The target is SufU from Komagataeibacter, a sulfur transfer protein of Fe-S cluster assembly. Its site combines cysteine-bearing loops with helices that mix nonpolar and positively charged side chains.

Target sequence: MAQDDLYRTVVLQRAKVPHYAGPLAEANMQGQGTNPLCGDRVHLHAVVDAQGRIDRIRHETRGCAICAASADLMAEGVTGQEPARIRQIHADLATAVETGRAPEGLGELSAFAPLHRHRSRIRCAMLPWTALIEMLNDDRDR

Starting minibinder, 63 residues: NILDPFARFPPDEAEARMARFLLDHRDDRRAGQALIDQIRANERFQPLLPIALLDFEVRHGPQ

Modelled complex:
């Protein structure tokens, strides 16, 4: 499948029909982020265990298609993962959107690599990840 | 022209503001379609069309 077809397919599917959208009543951690230029807003609700592993995570996202798709793919990719792995995925995604070359193992998140040509939209893809990392940093600093 | 508010910004900033426009007018298919039509017709902005269409189609379906 051509790179542009994968990018379009992944973004439309996840933005229109998210798998991890919604509040999470049992959440013990909350995160949020905004991108005023595009109008994106992300709220994260997570159950984080005593070892820092994300047991469950949901997002409430209002904004562009890129941000919405990124939030949903993030929720899928970080469920069951501990902070070190989450930070690695975040770094790999940043490399992909900055260079256009996705590191191996990034999965459907590699769909965002074309954003390297649309620098103002890179923040749309990264906003959910920034919100998540800040949430996890606040937990660690307690 | 619907593109006039965006033409005064650098291309990256114009792109983000067009995304904001599509979000702000998410309940107004005509406004979204008008922006898409003008992007398609304007050589300066035409490279933004693939991404702008994603925002339009999420809310309104295919053209």
């Amino acid at each position: 499948m051509a790179q542009d077809d994968l990018y379009r397919t992944v973004v439309l599917q996840r933005a229109k029909v998210p798998h991890y959208a919604g509040p999470l009543a049992e959440a013990n951690m909350q995160g949020q982020g905004t991108n005023p230029l595009c109008g994106d807003r992300v709220h994260l609700h997570a159950v984080v265990d005593a070892q820092g592993r994300i047991d469950r995570i949901r997002h409430e996202t209002r904004g562009c298609a890129i941000c919405a798709a990124s939030a949903d793919l993030m929720a899928e990719g970080v469920t069951g993962q501990e902070p070190a792995r989450i930070r690695q995925i975040h770094a790999d995604l940043a490399t992909a959107v900055e260079t256009g070359r996705a590191p191996e193992g990034l999965g459907e998140l590699s769909a965002f690599a074309p954003l390297h040509r649309h620098r103002s939209r890179i923040r749309c893809a990264m906003l959910p990840w920034t919100a998540l990392i800040e949430m996890l940093n606040d937990d660690r600093d307690r | 022209n619907i593109l006039d508010p965006f033409a005064r910004f650098p291309p990256d900033e114009a792109e983000a503001r067009m995304a904001r426009f599509l979000l702000d007018h998410r309940d107004d298919r005509r406004a979204g379609q008008a922006l898409i039509d003008q992007i398609r017709a304007n050589e300066r902005f035409q490279p933004l069309l693939p991404i702008a269409l994603l925002d339009f189609e999420v809310r309104h379906g295919p053209q």

Helix 2 of the binder lies along the target's P36 to G39 stretch and reaches target H118, S120 and R121. Helix 4 meets the target helix running from Y7 to K16, as well as target C64, A65, I66 and R121. All structures and binding effects here are computed predictions, and none is measured. Each variant mutates the incumbent, meaning the best binder so far.

The first variant is E15→N/R26→I. Binder E15, in helix 2, hydrogen-bonds to target H118 and rests against target R121, while the binder's loop residue R26 sits near the similarly charged target R62. Predicted affinity is lower, and the starting design stays. N15 only grazes the old partners, I26 has no lasting contact, and binder R20 loses its hydrogen bond to target P36. The shorter, neutral asparagine may suit this basic patch less well, but the two mutations cannot be judged separately.

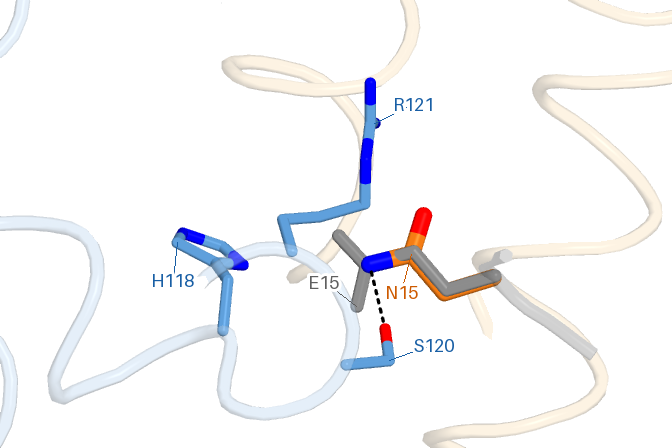
E15→N beside target H118, S120 and R121, with the old side chain in gray, the new one in orange and target residues in blue. Only one of the repeated predictions is pictured each time, with dashes for its possible hydrogen bonds; some don't hold up in repeat predictions, and the text doesn't count them.

L23→R/L54→K places positive charge at two leucine positions. Binder L23, in helix 2, touches target G39 and G63, and binder L54, in helix 4, nestles among target Y7, R8, V11 and L12. The pair gives far lower predicted affinity and is dropped. The binder can no longer be placed reliably on the target. A plausible cause is the cost of burying charges where leucines fit, particularly beside target R8.

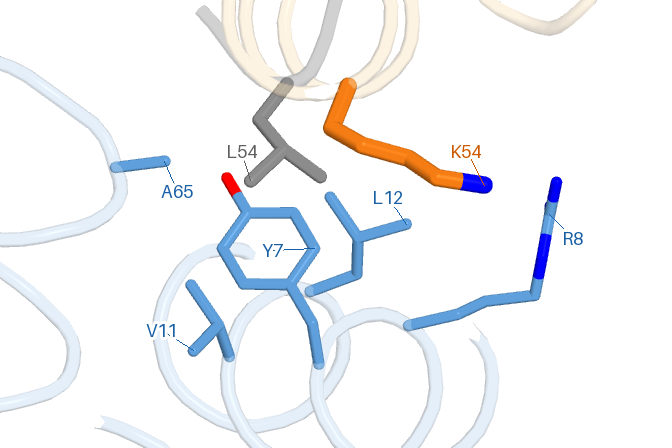
L54→K with target Y7, R8, V11, L12 and A65.

N1→S/P5→A alters the binder's first residue and a proline in helix 1, neither in steady contact with the target. Predicted affinity is higher, so this becomes the incumbent. The new residues do not engage the target either, and contacts leave the gain unexplained. Alanine might help helix 1 form, although its effect is not isolated.

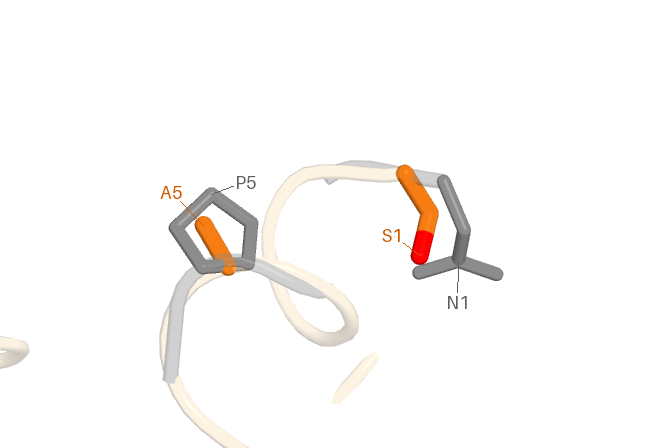
N1→S/P5→A, with no target residue near enough to draw.

R20→L replaces a helix 2 arginine that hydrogen-bonds to the backbone of target P36 and lies against target C38 and G39. The incumbent holds, as predicted affinity is lower. Leucine retains only the contact with target C38, suggesting that a shorter, branched side chain follows this stretch less well.

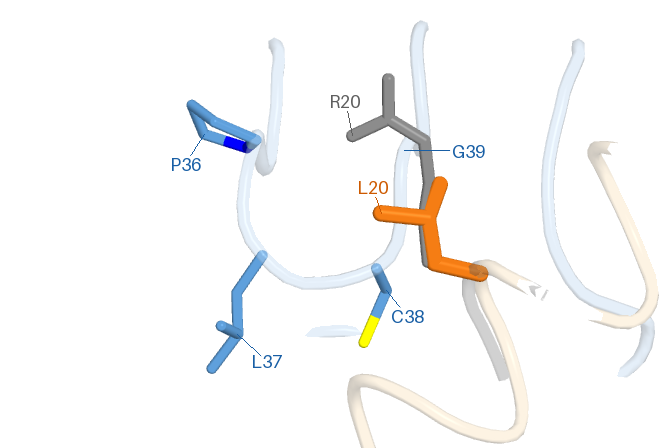
R20→L next to target P36, L37, C38 and G39.

L23→F/L54→E puts an aromatic ring where binder L23 meets target G39 and G63, and an acid where binder L54 meets target Y7, R8, V11 and L12. Predicted affinity is far lower, and neither mutation is kept. Again, no reliable bound arrangement emerges. Both double mutations at these positions put a charge at 54, which points to lost nonpolar packing there, though position 23 may contribute.

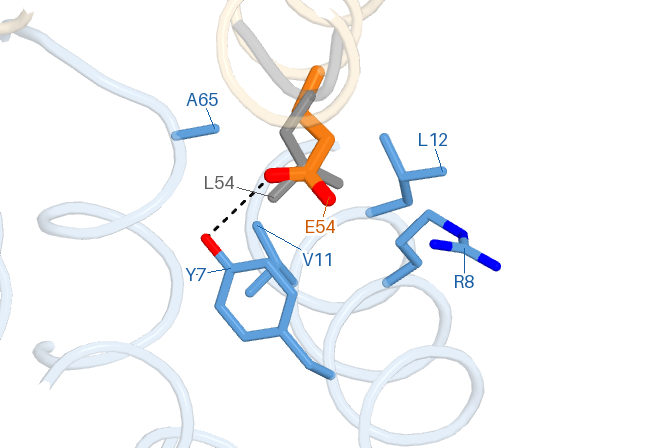
L54→E among target Y7, R8, V11, L12 and A65.

L48→V shortens a helix 4 residue that only brushes target H118. With higher predicted affinity, the variant takes over as incumbent. Valine makes no persistent target contact, so any benefit is probably indirect, perhaps through the binder's own packing.

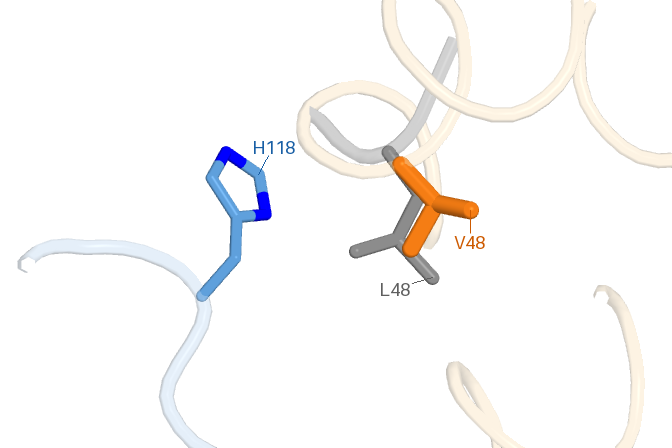
L48→V with target H118.

E57→W exchanges a helix 4 glutamate, salt-bridged to target R8, for a large aromatic residue. Predicted affinity comes out far lower, and the glutamate stays. Tryptophan leans on target L12, but the salt bridge is gone, as are the contacts of binder R20 with target G39 and binder V58 with target K16. Added nonpolar surface appears to be a poor substitute for charge pairing on this basic helix.

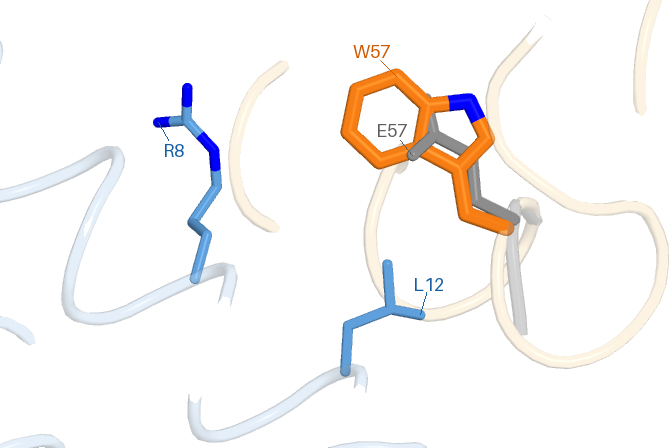
E57→W beside target R8 and L12.

R26→V changes only the binder's loop arginine, whose charge lies close to that of target R62. The result is far lower predicted affinity, and the mutation is set aside. Valine has no steady partner. Binder L23 trades target G39 for C64, binder I51 gains target R121, and binder V58 loses target A65. Removing a like charge might be expected to help, and these shifts do not clearly explain the loss. The arginine may support the shape of the binder's loop.

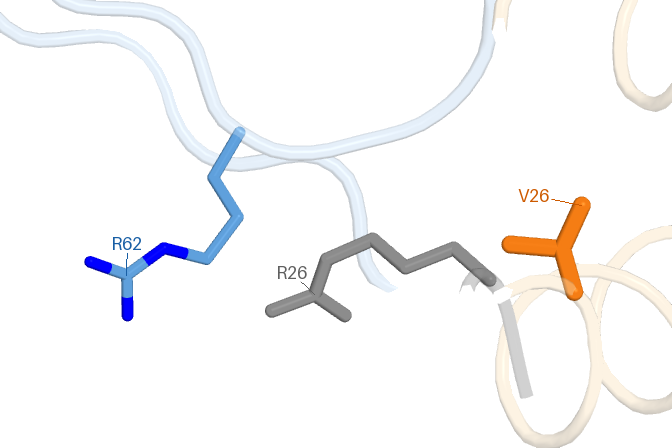
R26→V with target R62.

A19→L enlarges a helix 2 alanine that lightly touches target C38 and R121. Predicted affinity is far lower, leaving the incumbent in place. Leucine presses against target R121 and a few contacts form elsewhere, but binder D12 and E15 lose their hydrogen bonds to target S120 and H118, respectively. The extra bulk probably shifts the helix away from these polar partners.

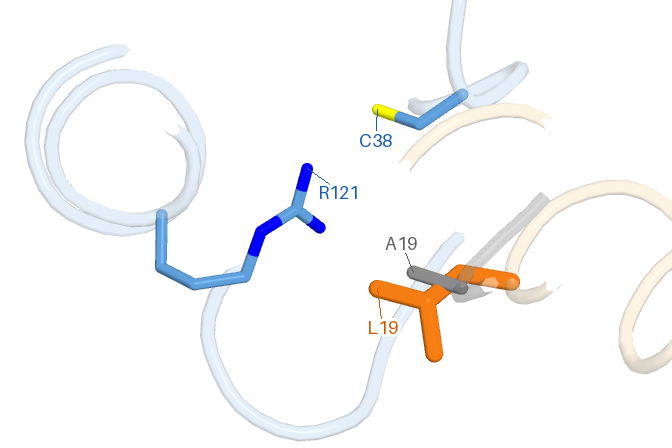
A19→L near target C38 and R121.

A16→Y/P50→E involves both contact helices: binder A16 rests on target L37, and binder P50 just reaches target R8. This variant has far lower predicted affinity and is discarded. The tyrosine touches target L37 and S120, and binder I51 gains target Y7 and R121, but the new glutamate lands near target D4. Repulsion between the acids, crowding by the ring or loss of the proline could each be responsible.

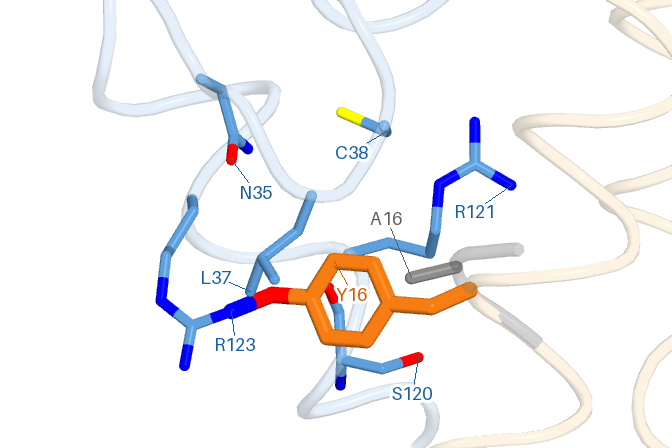
A16→Y with target N35, L37, C38, S120, R121 and R123.

D55→H replaces a helix 4 aspartate that touches target C64, hydrogen-bonds to the backbone of target A65 and forms a salt bridge with target R121. Predicted affinity is far lower, so aspartate is retained. Histidine preserves the backbone bond and lies against target C64 and A65, but makes no salt bridge. Binder R20 also loses its hold on target P36 and G39. A compact negative charge beside target R121 seems to be what matters.

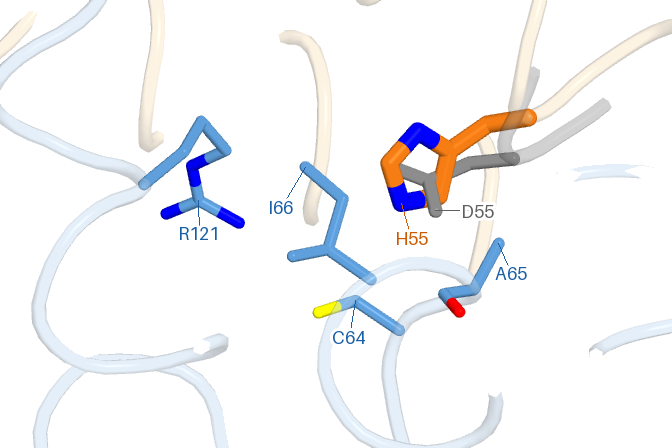
D55→H among target C64, A65, I66 and R121.

L54→D is a single mutation of the leucine that contacts target Y7, R8, V11 and L12. It yields far lower predicted affinity and is not carried forward. Aspartate forms a salt bridge with target R8 and still touches L12, but gives up target Y7 and V11. The ion pair evidently does not repay the lost hydrophobic packing, a reading consistent with the lysine and glutamate variants.

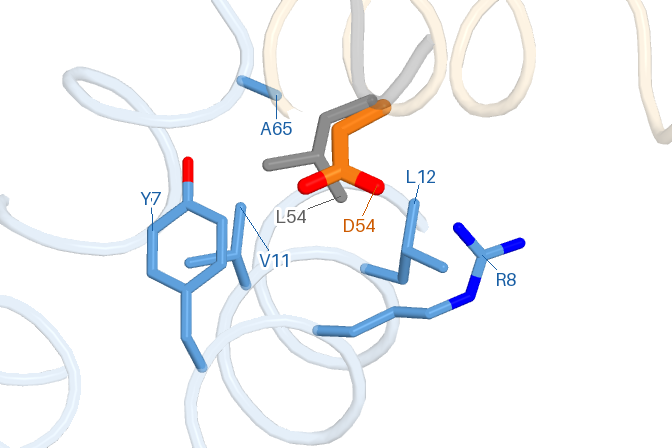
L54→D with target Y7, R8, V11, L12 and A65.

A52→L adds bulk at a helix 4 position with no regular target contact. Predicted affinity is higher, and the leucine joins the incumbent. It only skims target R121, but its binder neighbor I51 gains contacts with target Y7, L115 and R121. The improvement may therefore come from seating I51 more snugly.

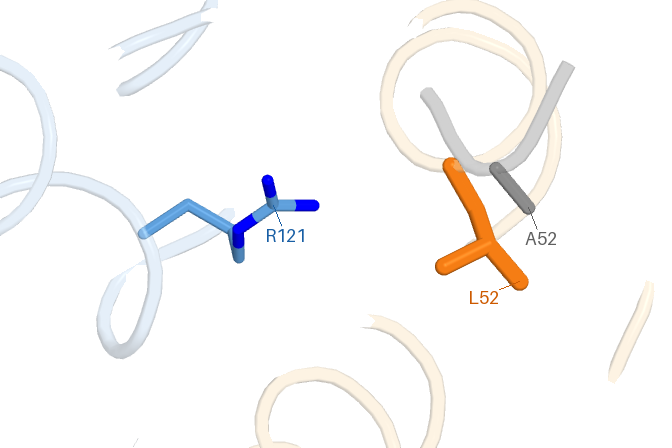
A52→L beside target R121.

A19→P puts proline in place of the helix 2 alanine that grazes target C38 and R121. Alanine stays, because predicted affinity is far lower. Proline sits more closely against both residues and binder R59 gains a hydrogen bond to the backbone of target G63, while binder R20 loses target G39. Proline lacks the amide hydrogen used in helical bonding and may distort the helix. Like leucine, it may also be too large here.

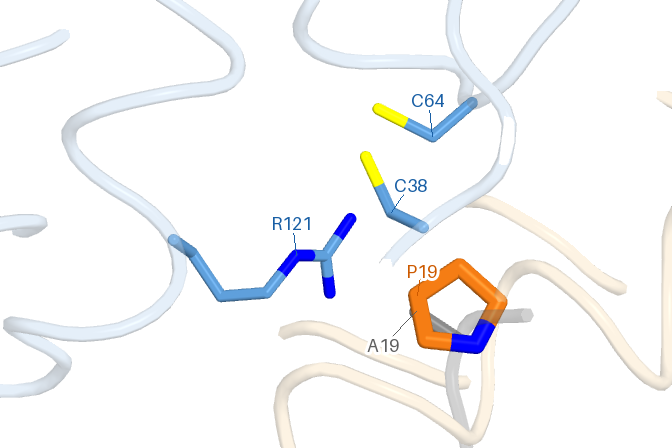
A19→P near target C38, C64 and R121.

R20→M substitutes a flexible, uncharged chain for the arginine that bonds to the backbone of target P36 and touches target C38 and G39. Predicted affinity is essentially unchanged, and the incumbent keeps its arginine. Methionine contacts only target C38, so the hydrogen bond appears dispensable in this design. Leucine shows the same contact yet fares worse, which could reflect its branching or the earlier incumbent it is made from.

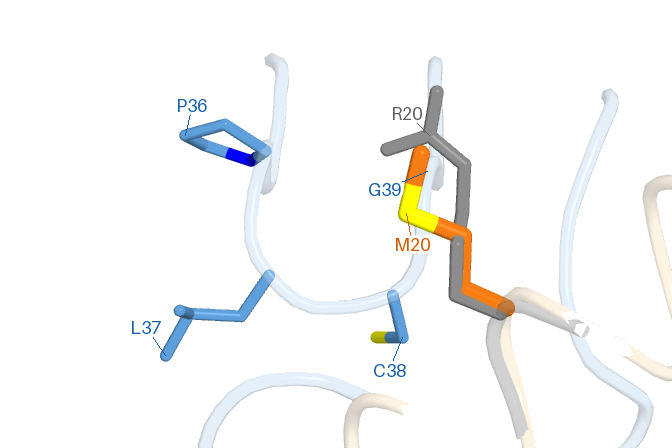
R20→M with target P36, L37, C38 and G39.

A7→Q/P10→D/R59→A spans helix 1, the following loop and helix 4. None of these residues steadily contacts the target in the incumbent, although binder R59 bonds to the backbone of target G63 in the starting design. Predicted affinity is higher, and all three mutations are adopted. The new residues make no steady contacts themselves, but binder D12 gains hydrogen bonds to the backbone of target R119 and S120, and binder E15 gains a salt bridge with target R121. The start of helix 2 may be better positioned, or a more negative binder may suit this basic site. No single mutation can be credited.

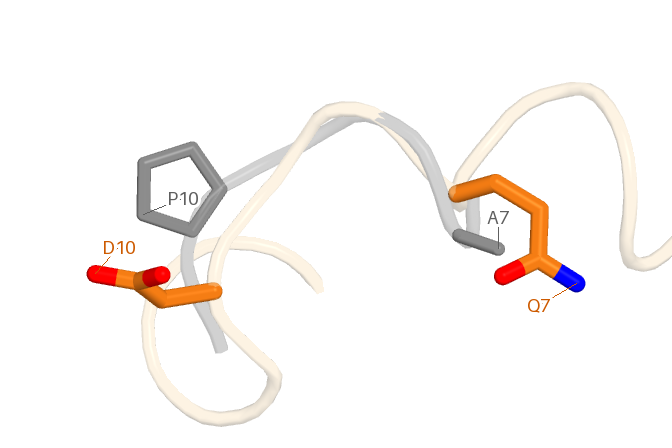
A7→Q/P10→D, with no target residue close enough to show.

D12→S/R20→Y changes two helix 2 residues. Binder D12 hydrogen-bonds to the backbone of target R119 and S120, while binder R20 bonds to target P36 and lies along target L37, C38 and G39. Predicted affinity is lower, and the incumbent stands. Serine keeps only a bond from its own backbone to target S120, and tyrosine touches only target C38 and G39. Target K16 loses binder V58 and pairs with binder E57. The missing hydrogen bonds are a likely cost, but neither mutation is tested alone.

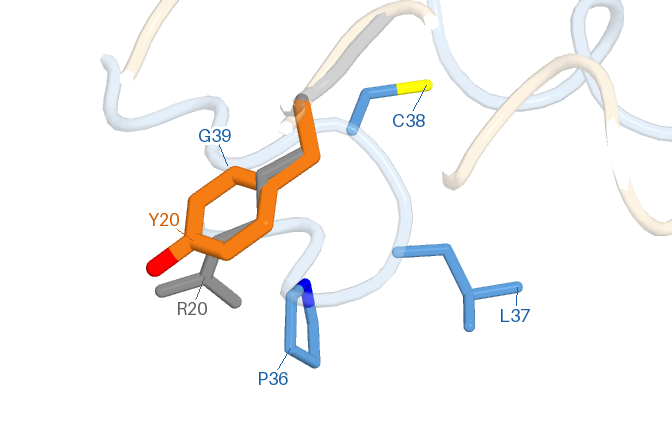
R20→Y next to target P36, L37, C38 and G39.

The best design overall carries N1→S/P5→A/A7→Q/P10→D/L48→V/A52→L/R59→A. Its predicted affinity is far higher than that of the starting design, and its interface is modelled with confidence.

Final sequence: SILDAFQRFDPDEAEARMARFLLDHRDDRRAGQALIDQIRANERFQPVLPILLLDFEVAHGPQ

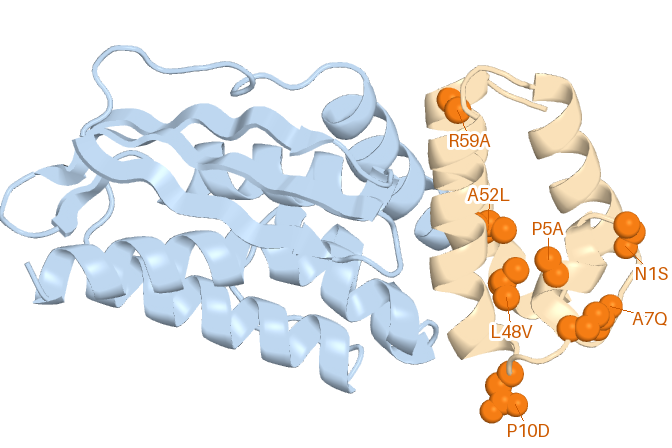
The whole final complex, with the target in pale blue, the binder in pale orange and side chains that differ from the start as orange spheres.

The predictions favor a binder that combines nonpolar packing with acids facing the target's basic residues. On helix 4, that means leucine at 54 against target Y7, R8, V11 and L12, isoleucine at 51 against target Y7, I66, L115, H118 and R121, and valine at 58 against target A15, K16 and A65. Binder D55 and E57 supply the salt bridges to target R121 and R8, respectively. On helix 2, the favored pattern is acids at 12 and 15 for the target's H118 to R121 segment, alanines at 16 and 19, a long flexible arginine or methionine at 20, and leucine at 23. The roles of binder positions 51 and 58 rest on modelled contacts alone, and positions 12, 15, 16 and 23 are only mutated in combination.

In the binder, the predictions argue against charge at 54, bulk or proline at 19, aromatic replacements for the acids at 55 and 57, and branched nonpolar replacements for R26, despite its like-charged neighbor on the target. Every gain in predicted affinity comes from positions with little or no direct contact, so the favored approach is to preserve the contacting side chains and adjust the residues around them.